The target is a nucleotidyltransferase family protein from Mycoplasmatota.

Target sequence: MNNVMINTIEKVGKALNESKIRWAIGGSVLLQAAGFAVEPNDLDIIFETRDAEEALEVFEAIGAKHASDPSYHYQSYSFTEMMVGSVEVDLMAGLKIIKDRTPYQYPFDETTPIDLRVIGDVTVPFMSLDDWLVLYFLMPGKVWKAKLIADQFKKTGATHPGRIDQLIHLMGIDLEKAEAIRELLK

Starting binder: MELRISYDEEELRRRFGVSWREIIEDAEEVVKAKREYYEITGRPPPEVFKFRIGGVVFRVEVE

In silico complex, binder last:
Amino acid sequence: MNNVMINTIEKVGKALNESKIRWAIGGSVLLQAAGFAVEPNDLDIIFETRDAEEALEVFEAIGAKHASDPSYHYQSYSFTEMMVGSVEVDLMAGLKIIKDRTPYQYPFDETTPIDLRVIGDVTVPFMSLDDWLVLYFLMPGKVWKAKLIADQFKKTGATHPGRIDQLIHLMGIDLEKAEAIRELLK
Amino acid sequence: MELRISYDEEELRRRFGVSWREIIEDAEEVVKAKREYYEITGRPPPEVFKFRIGGVVFRVEVE
Repeated sequence: MNNVMINTIEKVGKALNESKIRWAIGGSVLLQAAGFAVEPNDLDIIFETRDAEEALEVFEAIGAKHASDPSYHYQSYSFTEMMVGSVEVDLMAGLKIIKDRTPYQYPFDETTPIDLRVIGDVTVPFMSLDDWLVLYFLMPGKVWKAKLIADQFKKTGATHPGRIDQLIHLMGIDLEKAEAIRELLK
Repeated sequence: MELRISYDEEELRRRFGVSWREIIEDAEEVVKAKREYYEITGRPPPEVFKFRIGGVVFRVEVE
């Protein structure tokens, strides 16, 4: 992880940890922290729907909104791209992904598996690889990342056994897609 | 709407090795997602748009 990203995570983590909002880091930064050979271009942060407005207020103090193209496939309650220094930070509250015209709501709450890690001088929460395997499978152009996680799980076992099946149920993922996700793990 | 995708295959093979064909499948899913967006919203697509997967640029021409 390069120094620019570390400094950005420190700044974001200090601000969010003071706010008492439930949050977690996902996406490619999670993959890099877990040892995958990926180079993150941005920092993805997940919040609960109810915290969307407070999260934005925290970030307006440390960054500036960045105009982005709309995407039908990310119909979250709130999706805001911010610049914090030179790093794009994606704020996602009530994450919803549309695949094959079907919406899939990701449930981020107190039952979500979270891993605390020290990055620079701050302790920050990370989402699980299990959840991001499912999320990447649903995101257009991201199945290759889901496969990276699945290939590691074939060697090491899942980080949270049973979580992928739980999430398939919670998100209402249909039988065909559920079978495709499980096929990645075989 | 007809969409024509182009990319640097040598760069793709170099970055992803044996998995490069799976990256093409992912690129096709992005194109499908963009097609659905323009069809659903009725907004006119640009004549060309680009996107990246793992640092490889994919260029789409709208015909």

All structures and binding effects here are model predictions, so experiments might show something different.

## Round 1

In the binder's second helix, Asp26 rests against target Gly141 and Val143 and hydrogen-bonds to the backbone of Val143 and Trp144, while Lys32 pairs with target Asp100. Binder Ile53, on a strand, contacts target Trp144. Does changing Asp26 to Gly, Lys32 to His and Ile53 to Thr enhance binding?

Prediction: No, it reduces binding, and the starting design remains the baseline. The variant cannot be placed reliably. Losing Asp26's hydrogen bonds may matter, but the three edits cannot be separated.

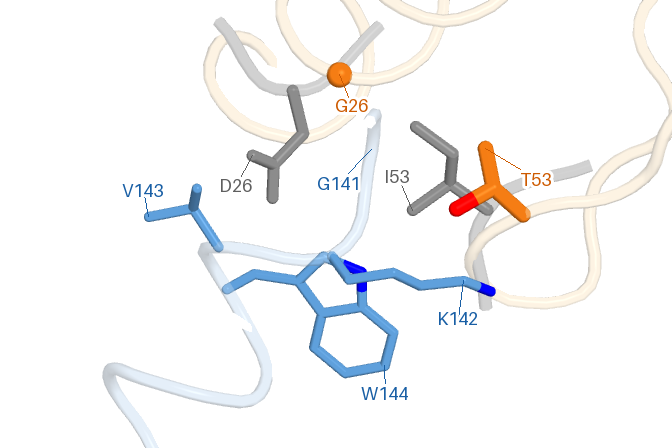
Asp26 to Gly and Ile53 to Thr near target Gly141 to Trp144, with old side chains gray, new ones orange and target residues blue. These views use one predicted model apiece and draw its polar contacts as dashes; some don't hold up in repeat predictions, and the text doesn't count them.

## Round 2

Binder Glu29, in the second helix, lies near the similarly charged target Asp100. Is Glu29 to Ala better, worse or the same for binding?

Prediction: Better, and this becomes the baseline. Alanine only grazes target Pro140 and Gly141, so the gain probably comes from relieving repulsion.

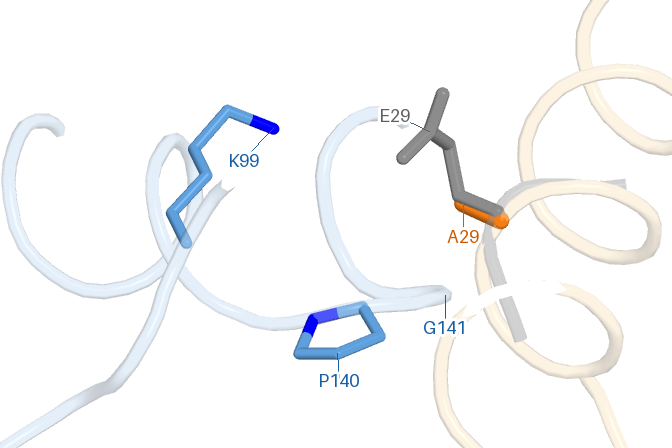
Glu29 to Ala beside target Lys99, Pro140 and Gly141.

## Round 3

Binder Ala29 grazes target Pro140 and Gly141, and binder Glu39 forms a salt bridge with target Arg101. With Ala29 to Tyr and Glu39 to Phe, does the binder hold on more tightly?

Prediction: Seemingly not; its grip loosens sharply, and the edits are dropped. No dependable binding position emerges. Tyrosine may be too bulky here, and phenylalanine cannot keep the salt bridge.

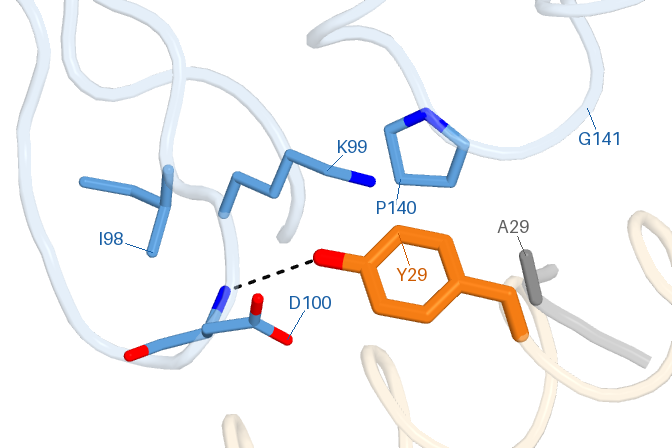
Ala29 to Tyr near target Ile98, Lys99, Asp100, Pro140 and Gly141.

## Round 4

Binder Ser19, in a loop, has no lasting target contact, while binder Glu22 pairs with target Lys147. Should Ser19 to Lys with Glu22 to Asp bind worse than the baseline?

Prediction: No, it should bind better, and both edits carry forward. Lys19 forms a salt bridge with target Asp151, and Asp22 keeps the one with Lys147, which binder Glu25 now joins. Binder Asp26 also settles against target Trp144, although binder Glu36 nears the like charge of target Asp100. The added charge pairs plausibly explain the gain.

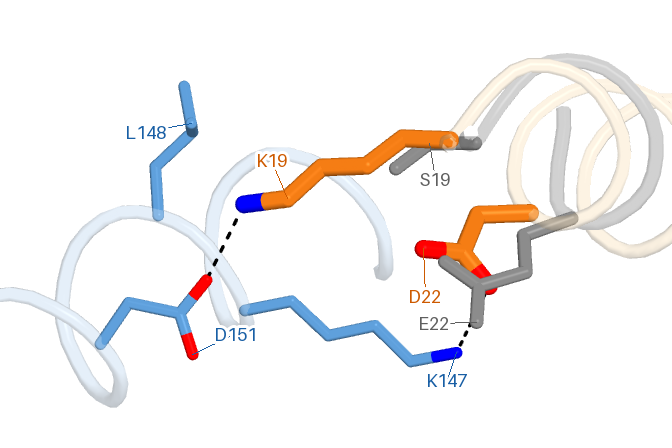
Ser19 to Lys and Glu22 to Asp with target Lys147, Leu148 and Asp151.

## Round 5

Binder Ser6, on the first strand, has no stable contact with the target. Does Ser6 to Thr push affinity up or down?

Prediction: Neither direction, it seems, so serine stays. Threonine also stays clear of the target, probably leaving its extra methyl group nothing to contribute.

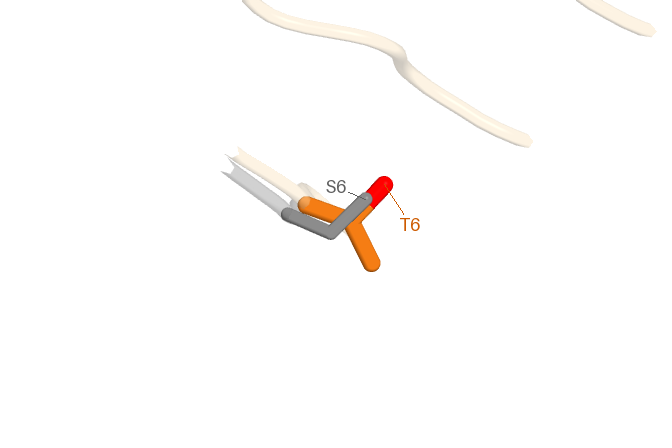
Ser6 to Thr, with no target residue close enough to show.

## Round 6

Binder Val30 and Ala33 both lie against target Pro140. Ala33 also touches target His73 and makes a backbone hydrogen bond to it. Is the effect of Val30 to Ile with Ala33 to Gly positive, negative or null?

Prediction: Strongly negative, so the baseline stands. The modelled placement becomes uncertain. Isoleucine may crowd the proline, or glycine may weaken the helix and its packing.

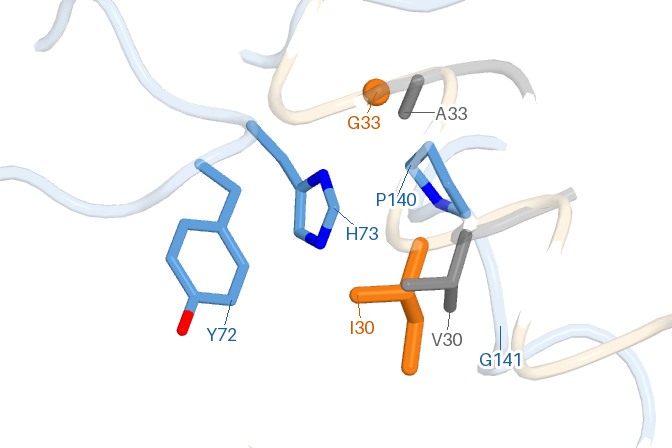
Val30 to Ile and Ala33 to Gly near target Tyr72, His73, Pro140 and Gly141.

## Round 7

Binder Asp26 hydrogen-bonds to the backbone of target Val143 and Trp144, and binder Ile40 leans on target Tyr72 and Arg101. Do Asp26 to Glu and Ile40 to Leu enhance binding?

Prediction: No, they greatly reduce it and are discarded. Glu26 adds a hydrogen bond to the backbone of target Lys142, but Leu40 only brushes Arg101. The binder also loses Glu25's salt bridge and Asp22's packing with target Lys147, and Ala33's hydrogen bond. The longer acid may displace the helix, though leucine could share the blame.

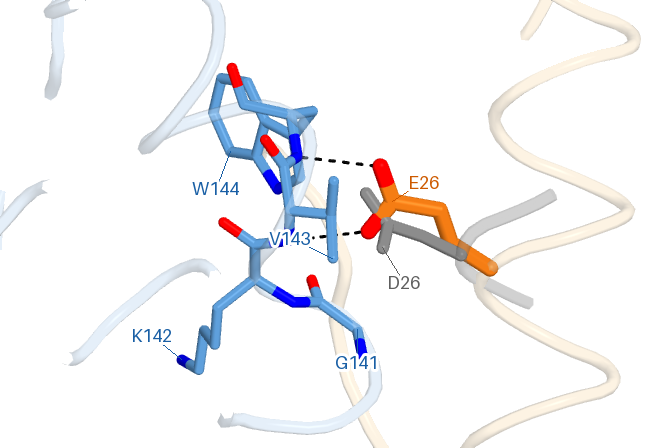
Asp26 to Glu with target Gly141, Lys142, Val143 and Trp144.

## Round 8

Binder Ala33 sits against target His73 and Pro140. Is Ala33 to Gly alone better, worse or the same for binding?

Prediction: Far worse, with no trustworthy placement, so alanine stays. Its methyl group probably both packs against the target and steadies the helix. This edit alone could account for round 6.

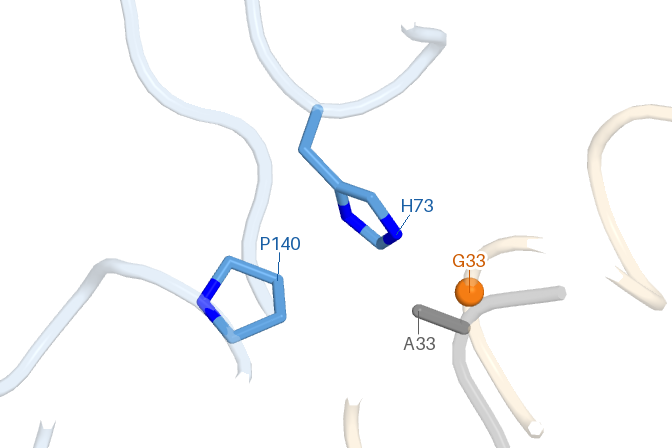
Ala33 to Gly beside target His73 and Pro140.

## Round 9

Binder Glu25 pairs with target Lys147, while binder Glu36 sits near the negative target Asp100. Do Glu25 to Ser and Glu36 to Gln tighten the binder's hold?

Prediction: Seemingly not; its grip loosens greatly, and neither edit is kept. Ser25 loses contact, Gln36 only skims target Arg101, and the binder shifts, breaking its Glu39 salt bridge to Arg101. The lost attractions apparently outweigh any relief from repulsion.

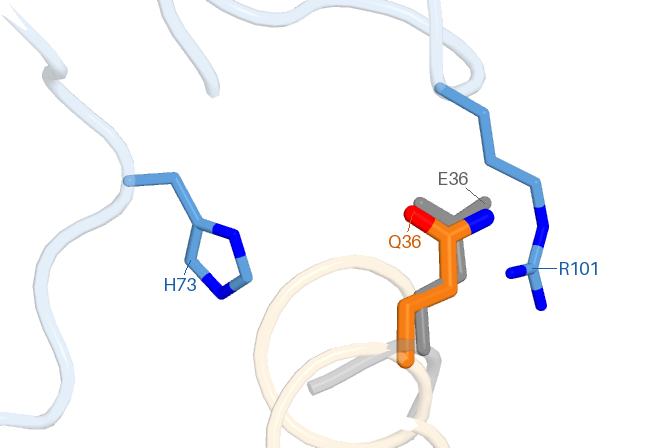
Glu36 to Gln near target His73 and Arg101.

## Round 10

Binder Asp22 pairs with target Lys147, binder Ile23 contacts target Trp144, and binder Ala33 meets target His73 and Pro140. Should Asp22 to Glu, Ile23 to Leu and Ala33 to Gly bind worse than the baseline?

Prediction: Yes, far worse, and the baseline holds. The binding position is again uncertain. Gly33 is damaging by itself, so this says little about the other two edits.

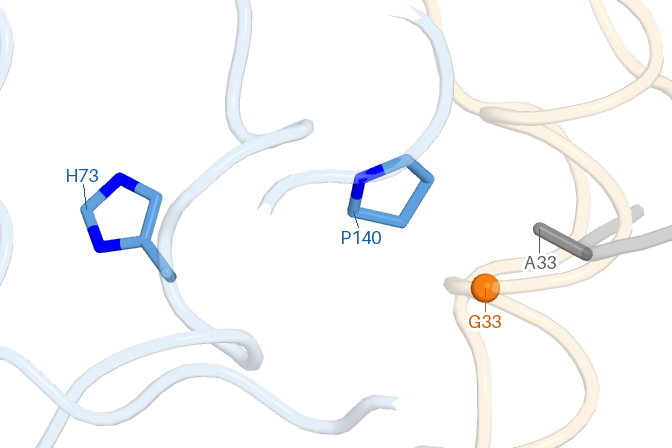
Ala33 to Gly next to target His73 and Pro140.

## Round 11

Binder Ile40, late in the second helix, rests on target Tyr72 and Arg101, and binder Ile53 on target Trp144. Do Ile40 to Asp and Ile53 to Val push affinity up or down?

Prediction: Up, giving a new baseline. Asp40 forms a salt bridge with Arg101, while Val53 lightly touches target Gly141 and Trp144. Binder Glu36 now also pairs with Arg101, and binder Lys34 with target Asp69. Binder Tyr37 moves from target Tyr72 to Pro70, and binder Ala33 leaves target His73. Better charge matching is a likely reason, though neither edit is tested alone.

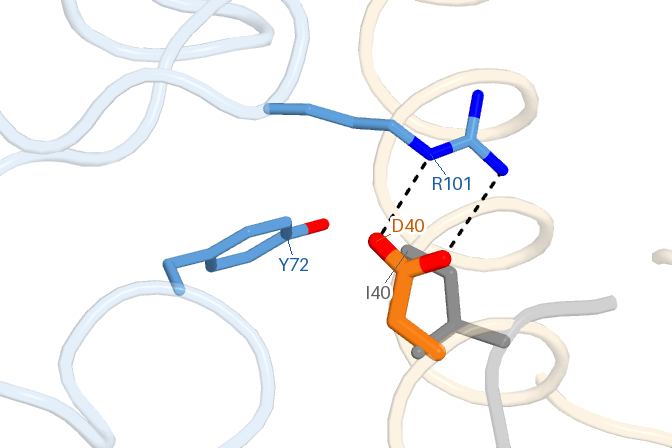
Ile40 to Asp with target Tyr72 and Arg101.

## Round 12

Binder Lys19 pairs with target Asp151, and binder Glu36 with target Arg101, close to Asp100. Is the effect of Lys19 to Leu with Glu36 to Arg positive, negative or null?

Prediction: Strongly negative, so both are rejected. Leu19 merely brushes target Leu148. Arg36 pairs with Asp100 but faces the positive Arg101, and the binder loses packing against target Lys142 and Tyr74. One new salt bridge apparently cannot offset two lost and an added repulsion.

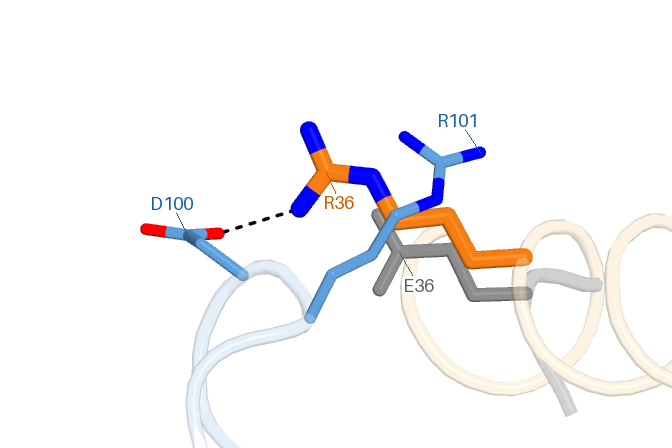
Glu36 to Arg with target Asp100 and Arg101.

## Round 13

Binder Ala29 lightly touches target Pro140 and Gly141, and binder Gly54, in a loop, grazes target Trp144. Do Ala29 to Glu and Gly54 to Trp enhance binding?

Prediction: No, they reduce it sharply, and the baseline stays. Trp54 lies against Trp144, and Glu29 skims target Lys99, Pro140 and Gly141. However, binder Ile23 leaves Trp144, Asp22 loses its salt bridge, and Asp26 leaves target Lys142. The bulky ring may displace the helix, and glutamate reverses the gain-making edit of round 2.

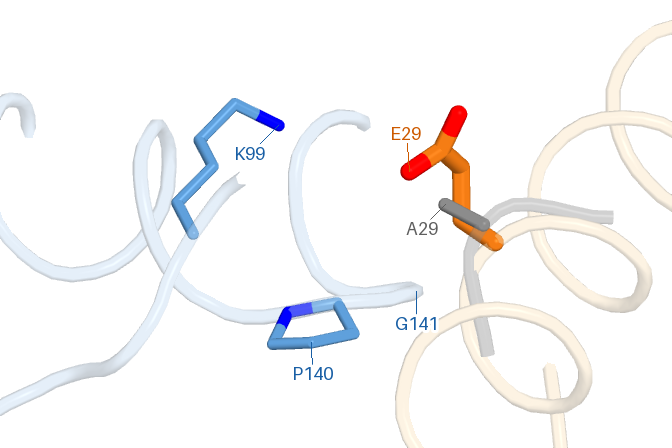
Ala29 to Glu near target Lys99, Pro140 and Gly141.

## Round 14

Binder Lys19 pairs with target Asp151, binder Glu25 now only grazes target Lys147, and binder Glu36 pairs with target Arg101. Are Lys19 to Arg, Glu25 to Leu and Glu36 to Lys together better, worse or the same?

Prediction: Far worse, with no reliable placement, and none is kept. As in round 12, a positive charge beside Arg101 is a suspect, but it is not isolated.

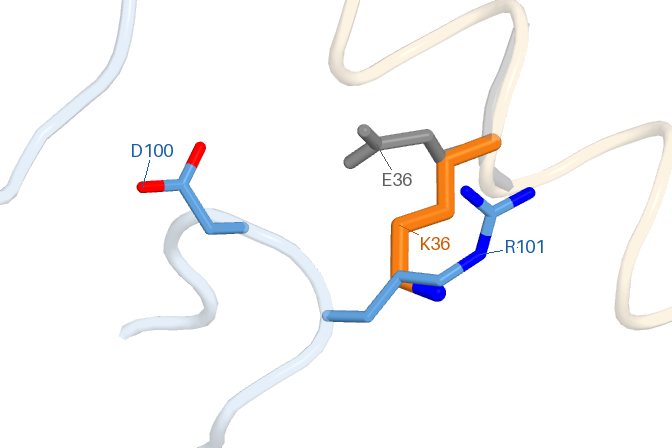
Glu36 to Lys near target Asp100 and Arg101, with the variant laid onto the baseline's pose.

## Round 15

Binder Thr41 touches target Tyr74, while binder Arg15 (first helix) and Val57 (third strand) have no lasting target contacts. Do Arg15 to Lys, Thr41 to Arg and Val57 to Glu tighten the hold?

Prediction: Seemingly not; the grip stays similar, and the baseline is retained. None of the new residues engages the target, and binder Tyr37 leaves target Pro70. These edge contacts may be dispensable.

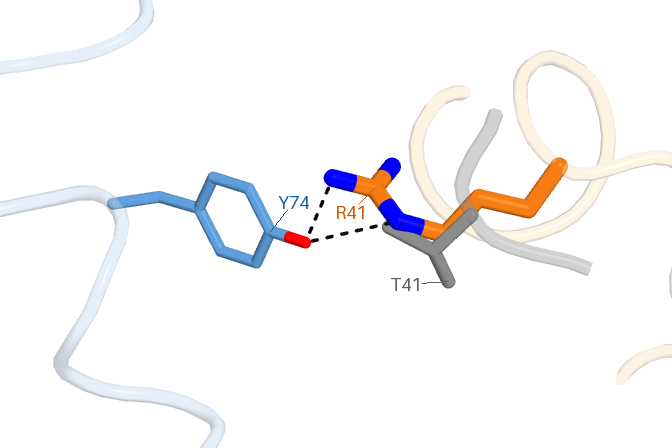
Thr41 to Arg near target Tyr74.

## Round 16

Binder Leu3, on the first strand, lies outside the interface. Should Leu3 to Phe bind worse than the baseline?

Prediction: No, about the same, and leucine stays. The ring finds no target contact either, which probably explains the unchanged result.

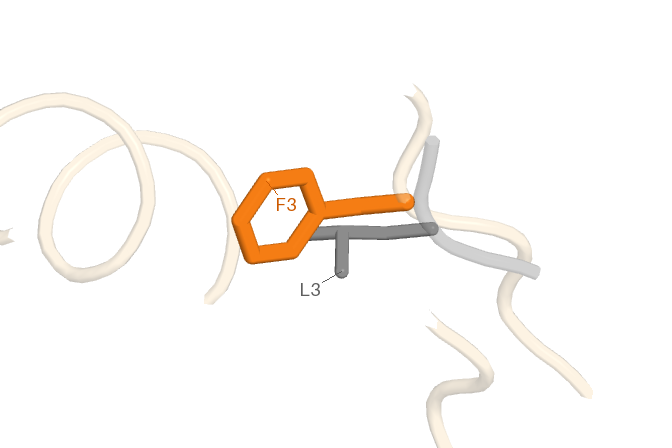
Leu3 to Phe, with no target residue close enough to show.

## Round 17

Binder Glu10 (first helix) and Val60 (third strand) make no stable target contacts. Do Glu10 to Ala and Val60 to Ala push affinity up or down?

Prediction: Neither direction, it seems, so they are not adopted. Both alanines also remain off the interface.

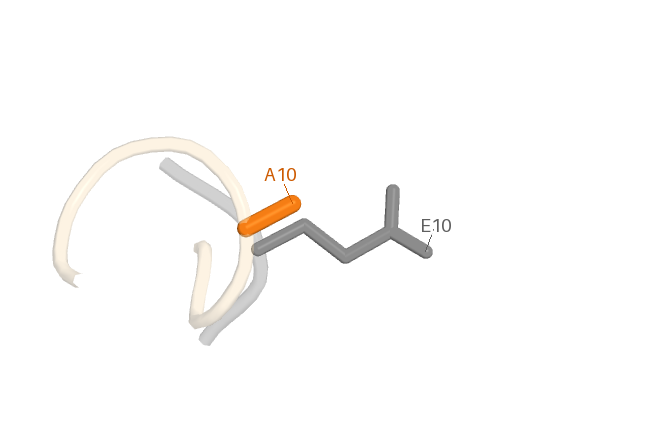
Glu10 to Ala, with no target residue within drawing range.

## Round 18

Binder Glu10, Pro45 (in a loop) and Arg52 (second strand) all lack lasting target contacts. Is the effect of Glu10 to Ala, Pro45 to Ile and Arg52 to Lys positive, negative or null?

Prediction: Positive, and all three are kept. None gains a steady target contact, so the contacts do not explain the improvement.

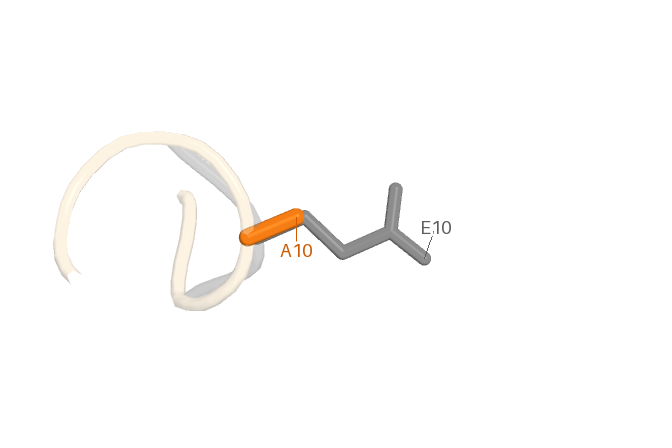
Glu10 to Ala, with no target residue close enough to show.

## What the target wants

The best design combines the edits of rounds 2, 4, 11 and 18. It is predicted to bind far better than the start, with a confidently modelled interface.

Final binder: MELRISYDEAELRRRFGVKWRDIIEDAEAVVKAKREYYEDTGRPIPEVFKFKVGGVVFRVEVE

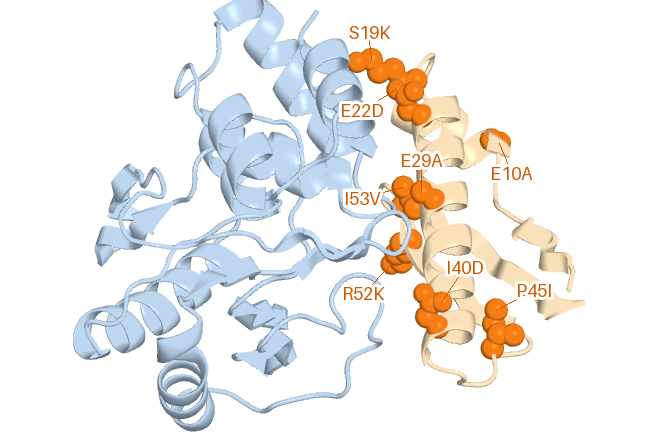
The final complex, with the target pale blue, the binder pale orange and side chains that differ from the start as orange spheres.

The predictions favor an interface carried mainly by the binder's second helix. At its center, Asp26 hydrogen-bonds to the backbone of target Val143 and Trp144. Hydrophobic binder Phe16 and Ile23 cover Trp144, and the compact binder Ala29, Val30 and Ala33 fit against target Pro140.

Around this center, they favor complementary charges. Binder acids at 22 and 25 meet target Lys147, and those at 36, 39 and 40 meet target Arg101. Binder lysines at 19, 32 and 34 pair with target Asp151, Asp100 and Asp69, respectively.

The clearest things to avoid are glycine at binder position 33 and glutamate at 29. On the less certain evidence of combined edits, the predictions also disfavor replacing Asp26, adding bulk at 29 or 54, and removing or reversing the charges that face target Lys147 and Arg101.